The surface that this minibinder covers is a helical face of a peptidoglycan-binding protein from an Alphaproteobacteria bacterium. Leucines, alanines and methionines fill its middle, with charged residues around the edge, and two binder helices lie across it. All structures and binding effects described here come from computation, and none has been measured.

Target sequence: MRTDWDKAIEFVLKMEGEYTLDPDDPGGETMYGISKKAYPSINIKSLTIDEAKAIYLRDYWIPCNCDDLPTAFAVCVFDTAVNMGTGKAKRMLQMALDVEVDGIIGSETLSAASRAGRSRVRKYLALRLAEYARIMATNINLLKYSLNWSYRVLHLMDTVN

Starting binder sequence: MTPQQRALGDMLRIFLKYAKDRNDDEFAKEIAKSFRDAFKPYGGKEFLRKLGLTEEEIDLFGW

Predicted structure:
């Protein structure tokens, strides 16, 4: 039986892929989406998938309280945190739920998430799309990623529908 | 038209088409609302016209 964590980490690893080293990418080497720039003490070439999962659990899943969220939100918030950072992912959840936007996933946010219907999951993903559009309007360096970011959100919507 | 304008227009067309192809009116509505809020400071409908969206596509945003 698959857990919410199993679903979410499978999605992220599929989207992030395996080893890459793009000389034009300021992040440097990556394995499973884990970059040398973000984790300078890690040997990226030798990073195992289990080590990558441990990093994603420790630094993204747990800080976003994903164990306490309904499945659809857990997957969406986790993927958004991996892509845009935990702070934005948590605030975007609060915006989708129409609760206080303080970046703290406490009892008010969790209660609202437990009552939320499918429209709030759609609002979350729509907010993420709008944020990408806003970033691209103000940052020419990110144009080459625009289609990949778009398709990632579409795949995420298909995953959590 | 700048490369940024072209990329934004292409992105918007992809998402509107996705929702339309699936008859997902709810997702289309949420996309429309979120984008109206994001692009209101840039001129709203006129901004979308500059991105190359058709009047039919612009009407989907519910202005």
């Amino acid at each position: 039986m698959r857990t919410d964590w199993d679903k979410a980490i499978e999605f992220v690893l599929k989207m992030e892929g395996e080893y890459t080293l793009d000389p034009d990418d300021p992040g440097g080497e990556t394995m499973y989406g884990i970059s040398k720039k973000a984790y300078p003490s890690i040997n990226i070439k030798s990073l195992t998938i289990d080590e990558a999962k441990a990093i994603y659990l420790r630094d993204y899943w747990i800080p976003c309280n994903c164990d306490d969220l309904p499945t659809a939100f857990a997957v969406c918030v986790f993927d958004t945190a991996v892509n845009m950072g935990t702070g934005k992912a948590k605030r975007m959840l609060q915006m989708a739920l129409d609760v206080e936007v303080d970046g703290i996933i406490g009892s008010e946010t969790l209660s609202a998430a437990s009552r939320a219907g499918r429209s709030r999951v759609r609002k979350y993903l729509a907010l993420r799309l709008a944020e990408y559009a806003r970033i691209m309007a103000t940052n020419i360096n990110l144009l080459k990623y625009s289609l990949n970011w778009s398709y990632r959100v579409l795949h995420l919507m298909d995953t959590v529908n | 038209m700048t490369p940024q304008q072209r990329a934004l227009g292409d992105m918007l067309r992809i998402f509107l088409k996705y929702a339309k192809d699936r008859n997902d009116d709810e997702f289309a509505k949420e996309i429309a609302k979120s984008f109206r809020d994001a692009f209101k400071p840039y001129g709203g409908k006129e901004f979308l016209r500059k991105l190359g969206l058709t009047e039919e596509e612009i009407d989907l945003f519910g202005w």

The binder has 63 residues, and every residue numbered above 100 belongs to the target. Each mutant is built on, and compared with, the baseline, meaning the best design so far.

Together, M11->Q, S34->A and W63->F are predicted to strengthen binding greatly. In the first helix, M11 lay against target Y132, A133 and M136, whereas Q11 hydrogen-bonds to S146 and touches L147. Glutamine offers similar reach with a polar tip, which may suit a site containing serines. A34 keeps the contacts with A126 and L127, and loop position 63 has no lasting contact either way. Binder Q4 loses its backbone hydrogen bonds to the target, while Y18 gains one. The credit cannot be divided, and all three replacements enter the baseline.

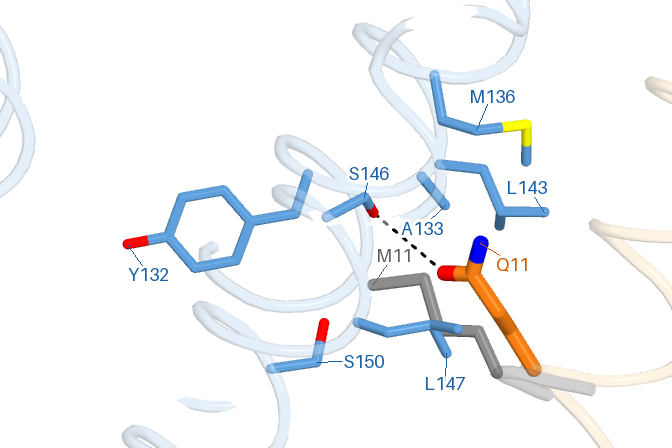
M11->Q beside target Y132, M136, S146, L147 and S150, with the old side chain gray, the new one orange and target residues blue. These views use one predicted model apiece and draw its polar contacts as dashes; some don't hold up in repeat predictions, and the text doesn't count them.

Under T54->S, predicted affinity holds steady. Neither side chain at this loop position engages the target, so the baseline keeps threonine.

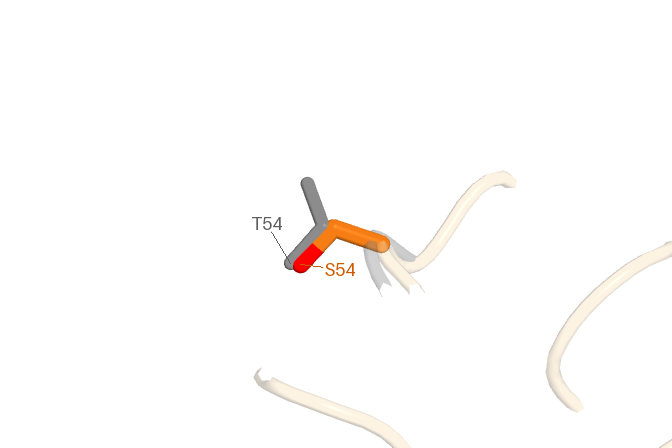
T54->S, with no target residue near enough to draw.

Swapped into the baseline, F15->V and A38->E boost modelled binding. F15 touched target L129 and S150, and the smaller valine sits against L129 and L154. Binder Q11 trades its S146 hydrogen bond for bonds to S150 and the L129 backbone, perhaps using room left by the ring. In the second helix, E38 reaches R134, where alanine made no stable contact and a negative charge is plausibly welcome. Either replacement could be responsible, and both are carried forward.

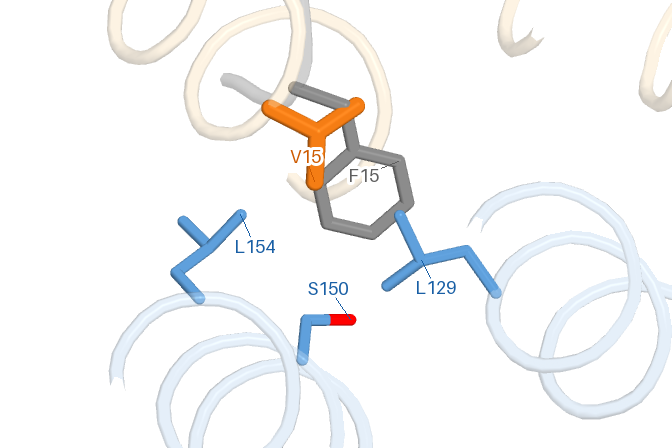
F15->V with target L129, S150 and L154.

V15->N, E26->Q and E38->A weaken predicted binding sharply. N15 keeps L129 but loses L154, and puts a polar amide in a greasy spot. Q26 still meets S119 and R122, though without a charge to complement the arginine, and A38 gives up R134. Any of these could contribute, and none is kept.

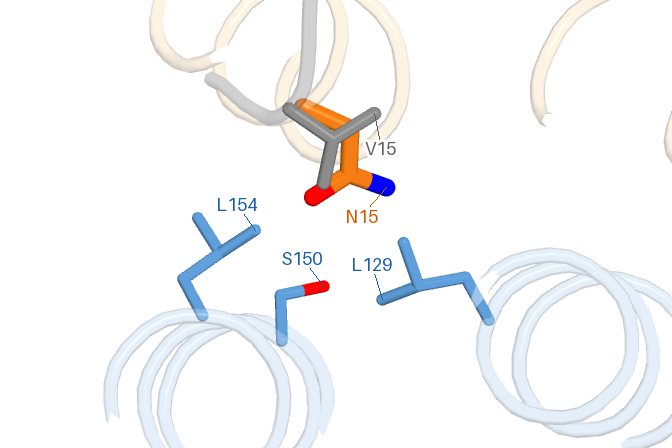
V15->N with target L129, S150 and L154.

A34->S leaves predicted binding unchanged. Both small side chains rest on target A126 and L127, which suggests that the earlier S34->A contributed little. Alanine stays.

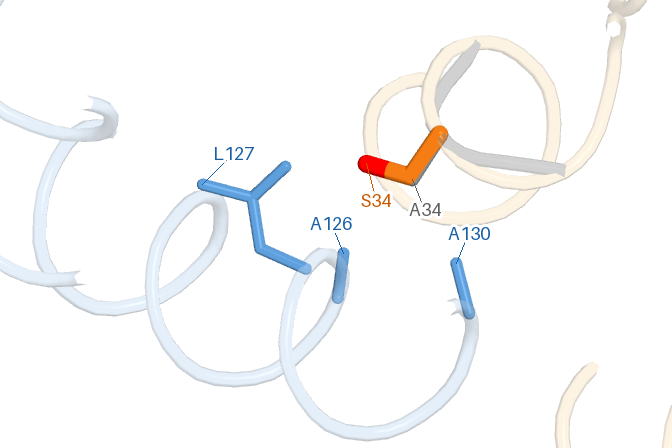
A34->S with target A126, L127 and A130.

Under F35->I, computed affinity goes down. The ring in the second helix spans target L129, A130 and A133, but isoleucine reaches only A130. Alanines leave a shallow surface that a broad ring probably covers better than a short, branched chain. Binder E38 also ends up near the like-charged E131. Phenylalanine remains.

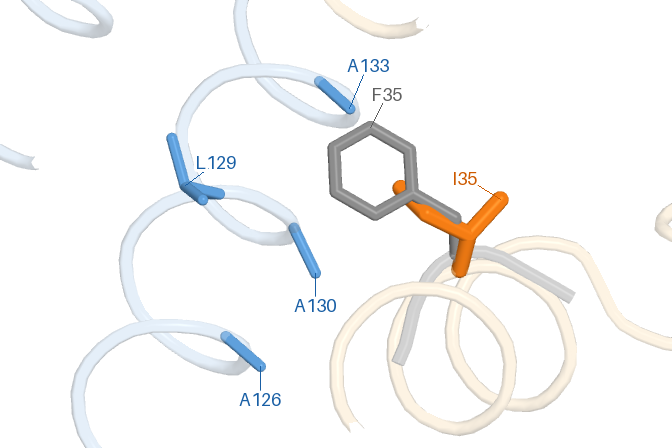
F35->I with target A126, L129, A130 and A133.

Introduced into the baseline, I14->L does not alter modelled binding. Leucine preserves the first helix's packing against target L147 and Y151 and adds L154. Either hydrophobic shape seems adequate, and I14 stays.

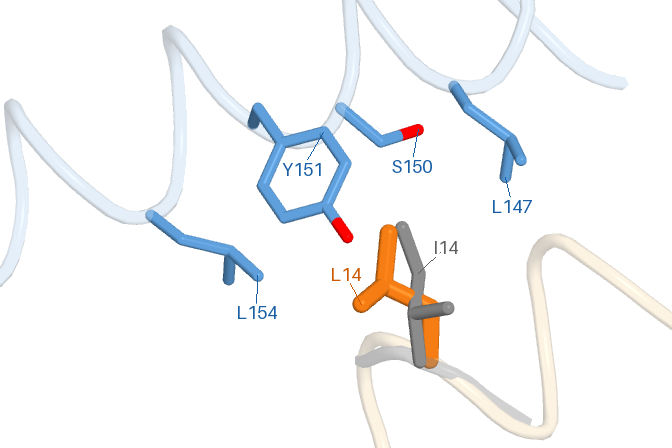
I14->L with target L147, S150, Y151 and L154.

F39->V improves predicted binding. Although F39 touched target A133 in the starting design, it has no persistent contact in this baseline, and neither does valine. The contacts do not explain the gain. V39 joins the baseline.

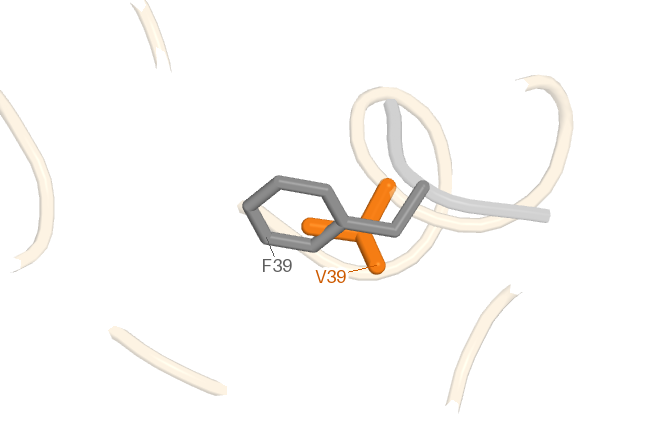
F39->V, with no target residue within drawing range.

F35->Y leaves computed binding about where it was. Tyrosine covers L129, A130 and A133 as phenylalanine does, and its hydroxyl bonds to the L129 backbone. Set beside the isoleucine mutant, this suggests that the ring is what counts. F35 is retained.

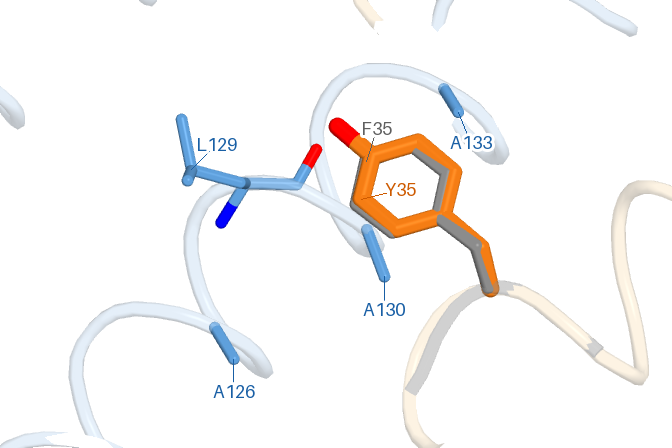
F35->Y with target A126, L129, A130 and A133.

Under Q4->K, Y18->A and E30->Y, predicted affinity stays level. K4 keeps A137 and L143 and bonds to the A137 backbone. A18 retains L154 but gives up M157 and the hydrogen bond to D158. Y30 lies along R122 and K123, as glutamate did, and bonds to S119. Gains at one end of the site may offset losses at the other, and the baseline stands.

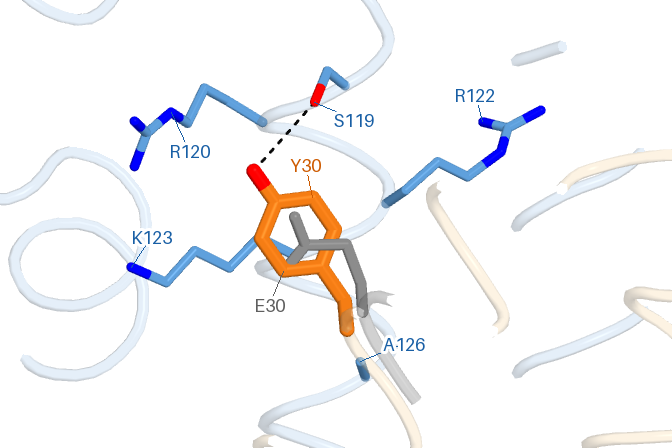
E30->Y with target S119, R120, R122, K123 and A126.

Placed in the baseline, Y18->T and D24->F impair modelled binding. Threonine keeps L154 but loses M157 and D158. In the loop between the helices, F24 abandons the salt bridge with R122 and settles against M157 and N161. Removing both polar links at once may be the cost, though neither replacement is tested alone. Both are dropped.

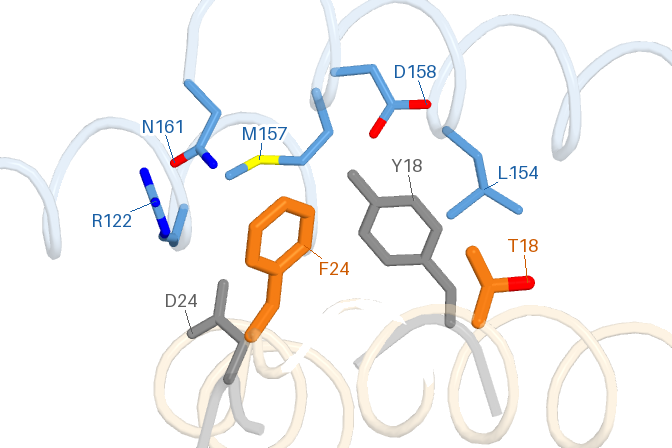
D24->F and Y18->T with target R122, L154, M157, D158 and N161.

D10->E, Q11->L and F35->I weaken predicted binding by a wide margin. D10 only grazed target L147, and E10 makes no lasting contact. L11 packs against M136, L147 and S150 but cannot form the glutamine's hydrogen bonds, while I35 again reaches only A130. Since F35->I alone caused a smaller predicted drop in an earlier baseline, the lost bonds plausibly add to the damage. The baseline is unchanged.

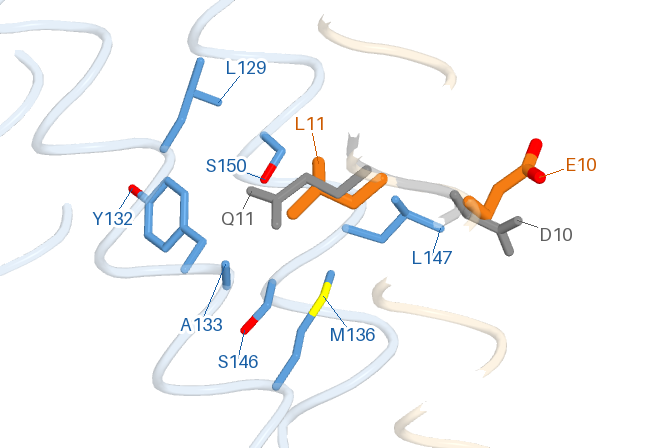
Q11->L and D10->E with target L129, M136, S146, L147 and S150.

E30->R, I31->V and E38->Q leave expected binding essentially the same. R30 gains hydrogen bonds to S119 but brings positive charge near R120 and K123, effects that may cancel. V31 rests on A126, which isoleucine only brushed. Q38 keeps the glutamate's contacts with A133 and R134, hinting that reach matters more there than charge. None is adopted.

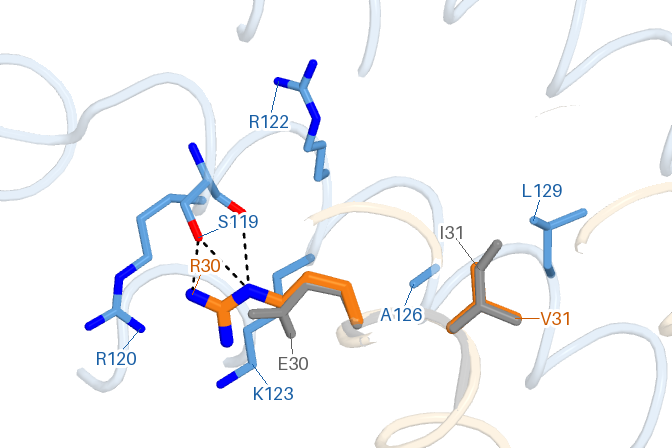
E30->R and I31->V with target S119, R120, R122, K123, A126 and L129.

Under P3->V, V15->A and Y18->H, modelled affinity holds steady. V3 meets I140 and L143, where proline only skimmed L143. A15 largely withdraws from L129 and L154, but binder I14 and F27 now touch L154 and may compensate. H18 preserves the hydrogen bond to D158. The baseline stays as it is.

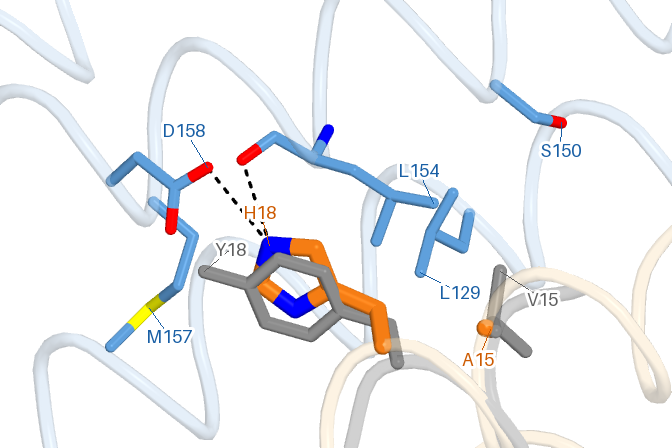
Y18->H and V15->A with target L129, S150, L154, M157 and D158.

Swapped in alone, Y18->H does not alter predicted binding. Like tyrosine, histidine packs against L154 and M157 and bonds to D158, and it adds a bond to the L154 backbone. A smaller polar ring can apparently do the same job. Y18 stays.

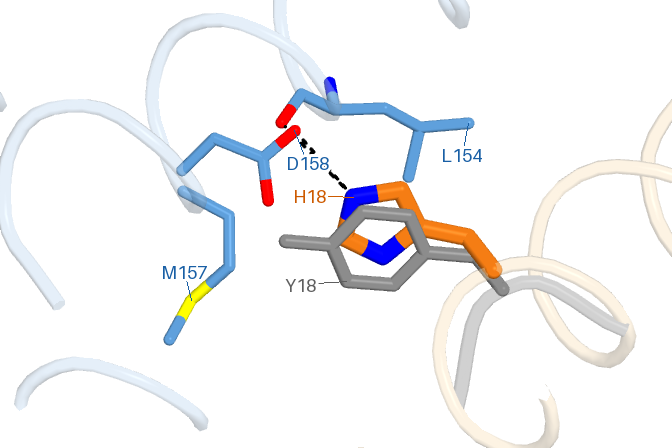
Y18->H with target L154, M157 and D158.

A7->V, D24->W and E30->W have no clear effect on computed binding. Position 7 shifts from target M136 to L143. W24 exchanges the R122 salt bridge for packing on M157, D158 and N161, and W30 keeps R122 and K123 while bonding to S119. The salt bridge thus seems dispensable when other contacts replace it. These replacements are not kept.

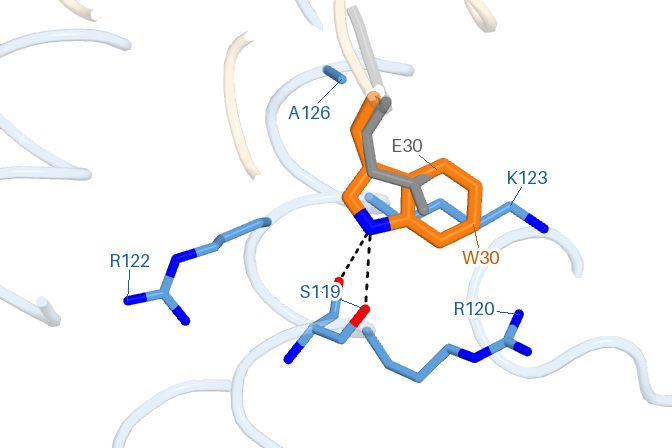
E30->W with target S119, R120, R122, K123 and A126.

Y42->Q leaves predicted binding unchanged. The tyrosine, in the second helix, only brushes target A137, and glutamine has no stable contact, so there is probably little to lose. Y42 remains.

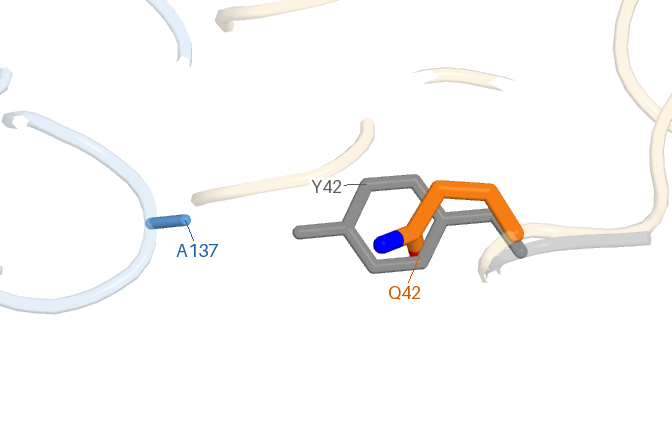
Y42->Q with target A137.

The best design overall carries M11->Q, F15->V, S34->A, A38->E, F39->V and W63->F. It is predicted to bind far better than the starting design, with a confidently modelled interface.

Final binder sequence: MTPQQRALGDQLRIVLKYAKDRNDDEFAKEIAKAFRDEVKPYGGKEFLRKLGLTEEEIDLFGF

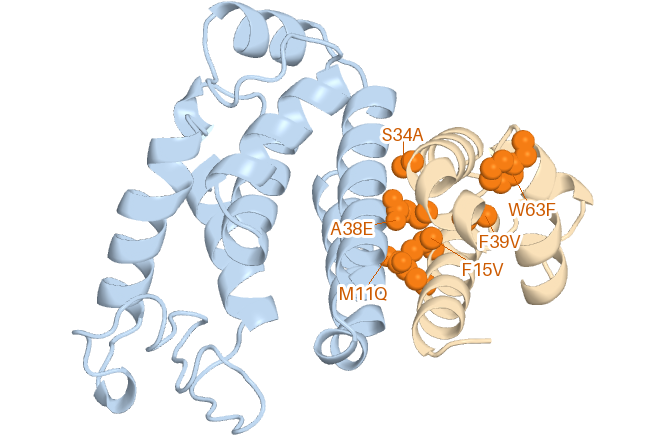
The whole final complex, with the target pale blue, the binder pale orange and side chains that differ from the start as orange spheres.

For this target, the predictions favor a hydrophobic center with a well-placed polar group. The clearest preference is for an aromatic ring at binder position 35, over target L129, A130 and A133. Evidence from combined replacements points to glutamine at 11, bonding to S150 and the L129 backbone, a small nonpolar residue at 15, and a side chain at 38 long enough to reach R134. Isoleucine or leucine serves at 14, alanine or serine at 34, and tyrosine or histidine at 18. Valine is preferred to phenylalanine at 39, for reasons the contacts do not reveal.

Binder F27 packs against R122, L125 and A126, and R22 pairs with D158, although neither was varied. Acidic residues at 24, 26 and 30 face the basic edge around R122, with position 30 accepting varied side chains. The predictions argue against isoleucine at 35 and, less directly, against leucine at 11, asparagine at 15, and giving up the polar links at 18 and 24 together.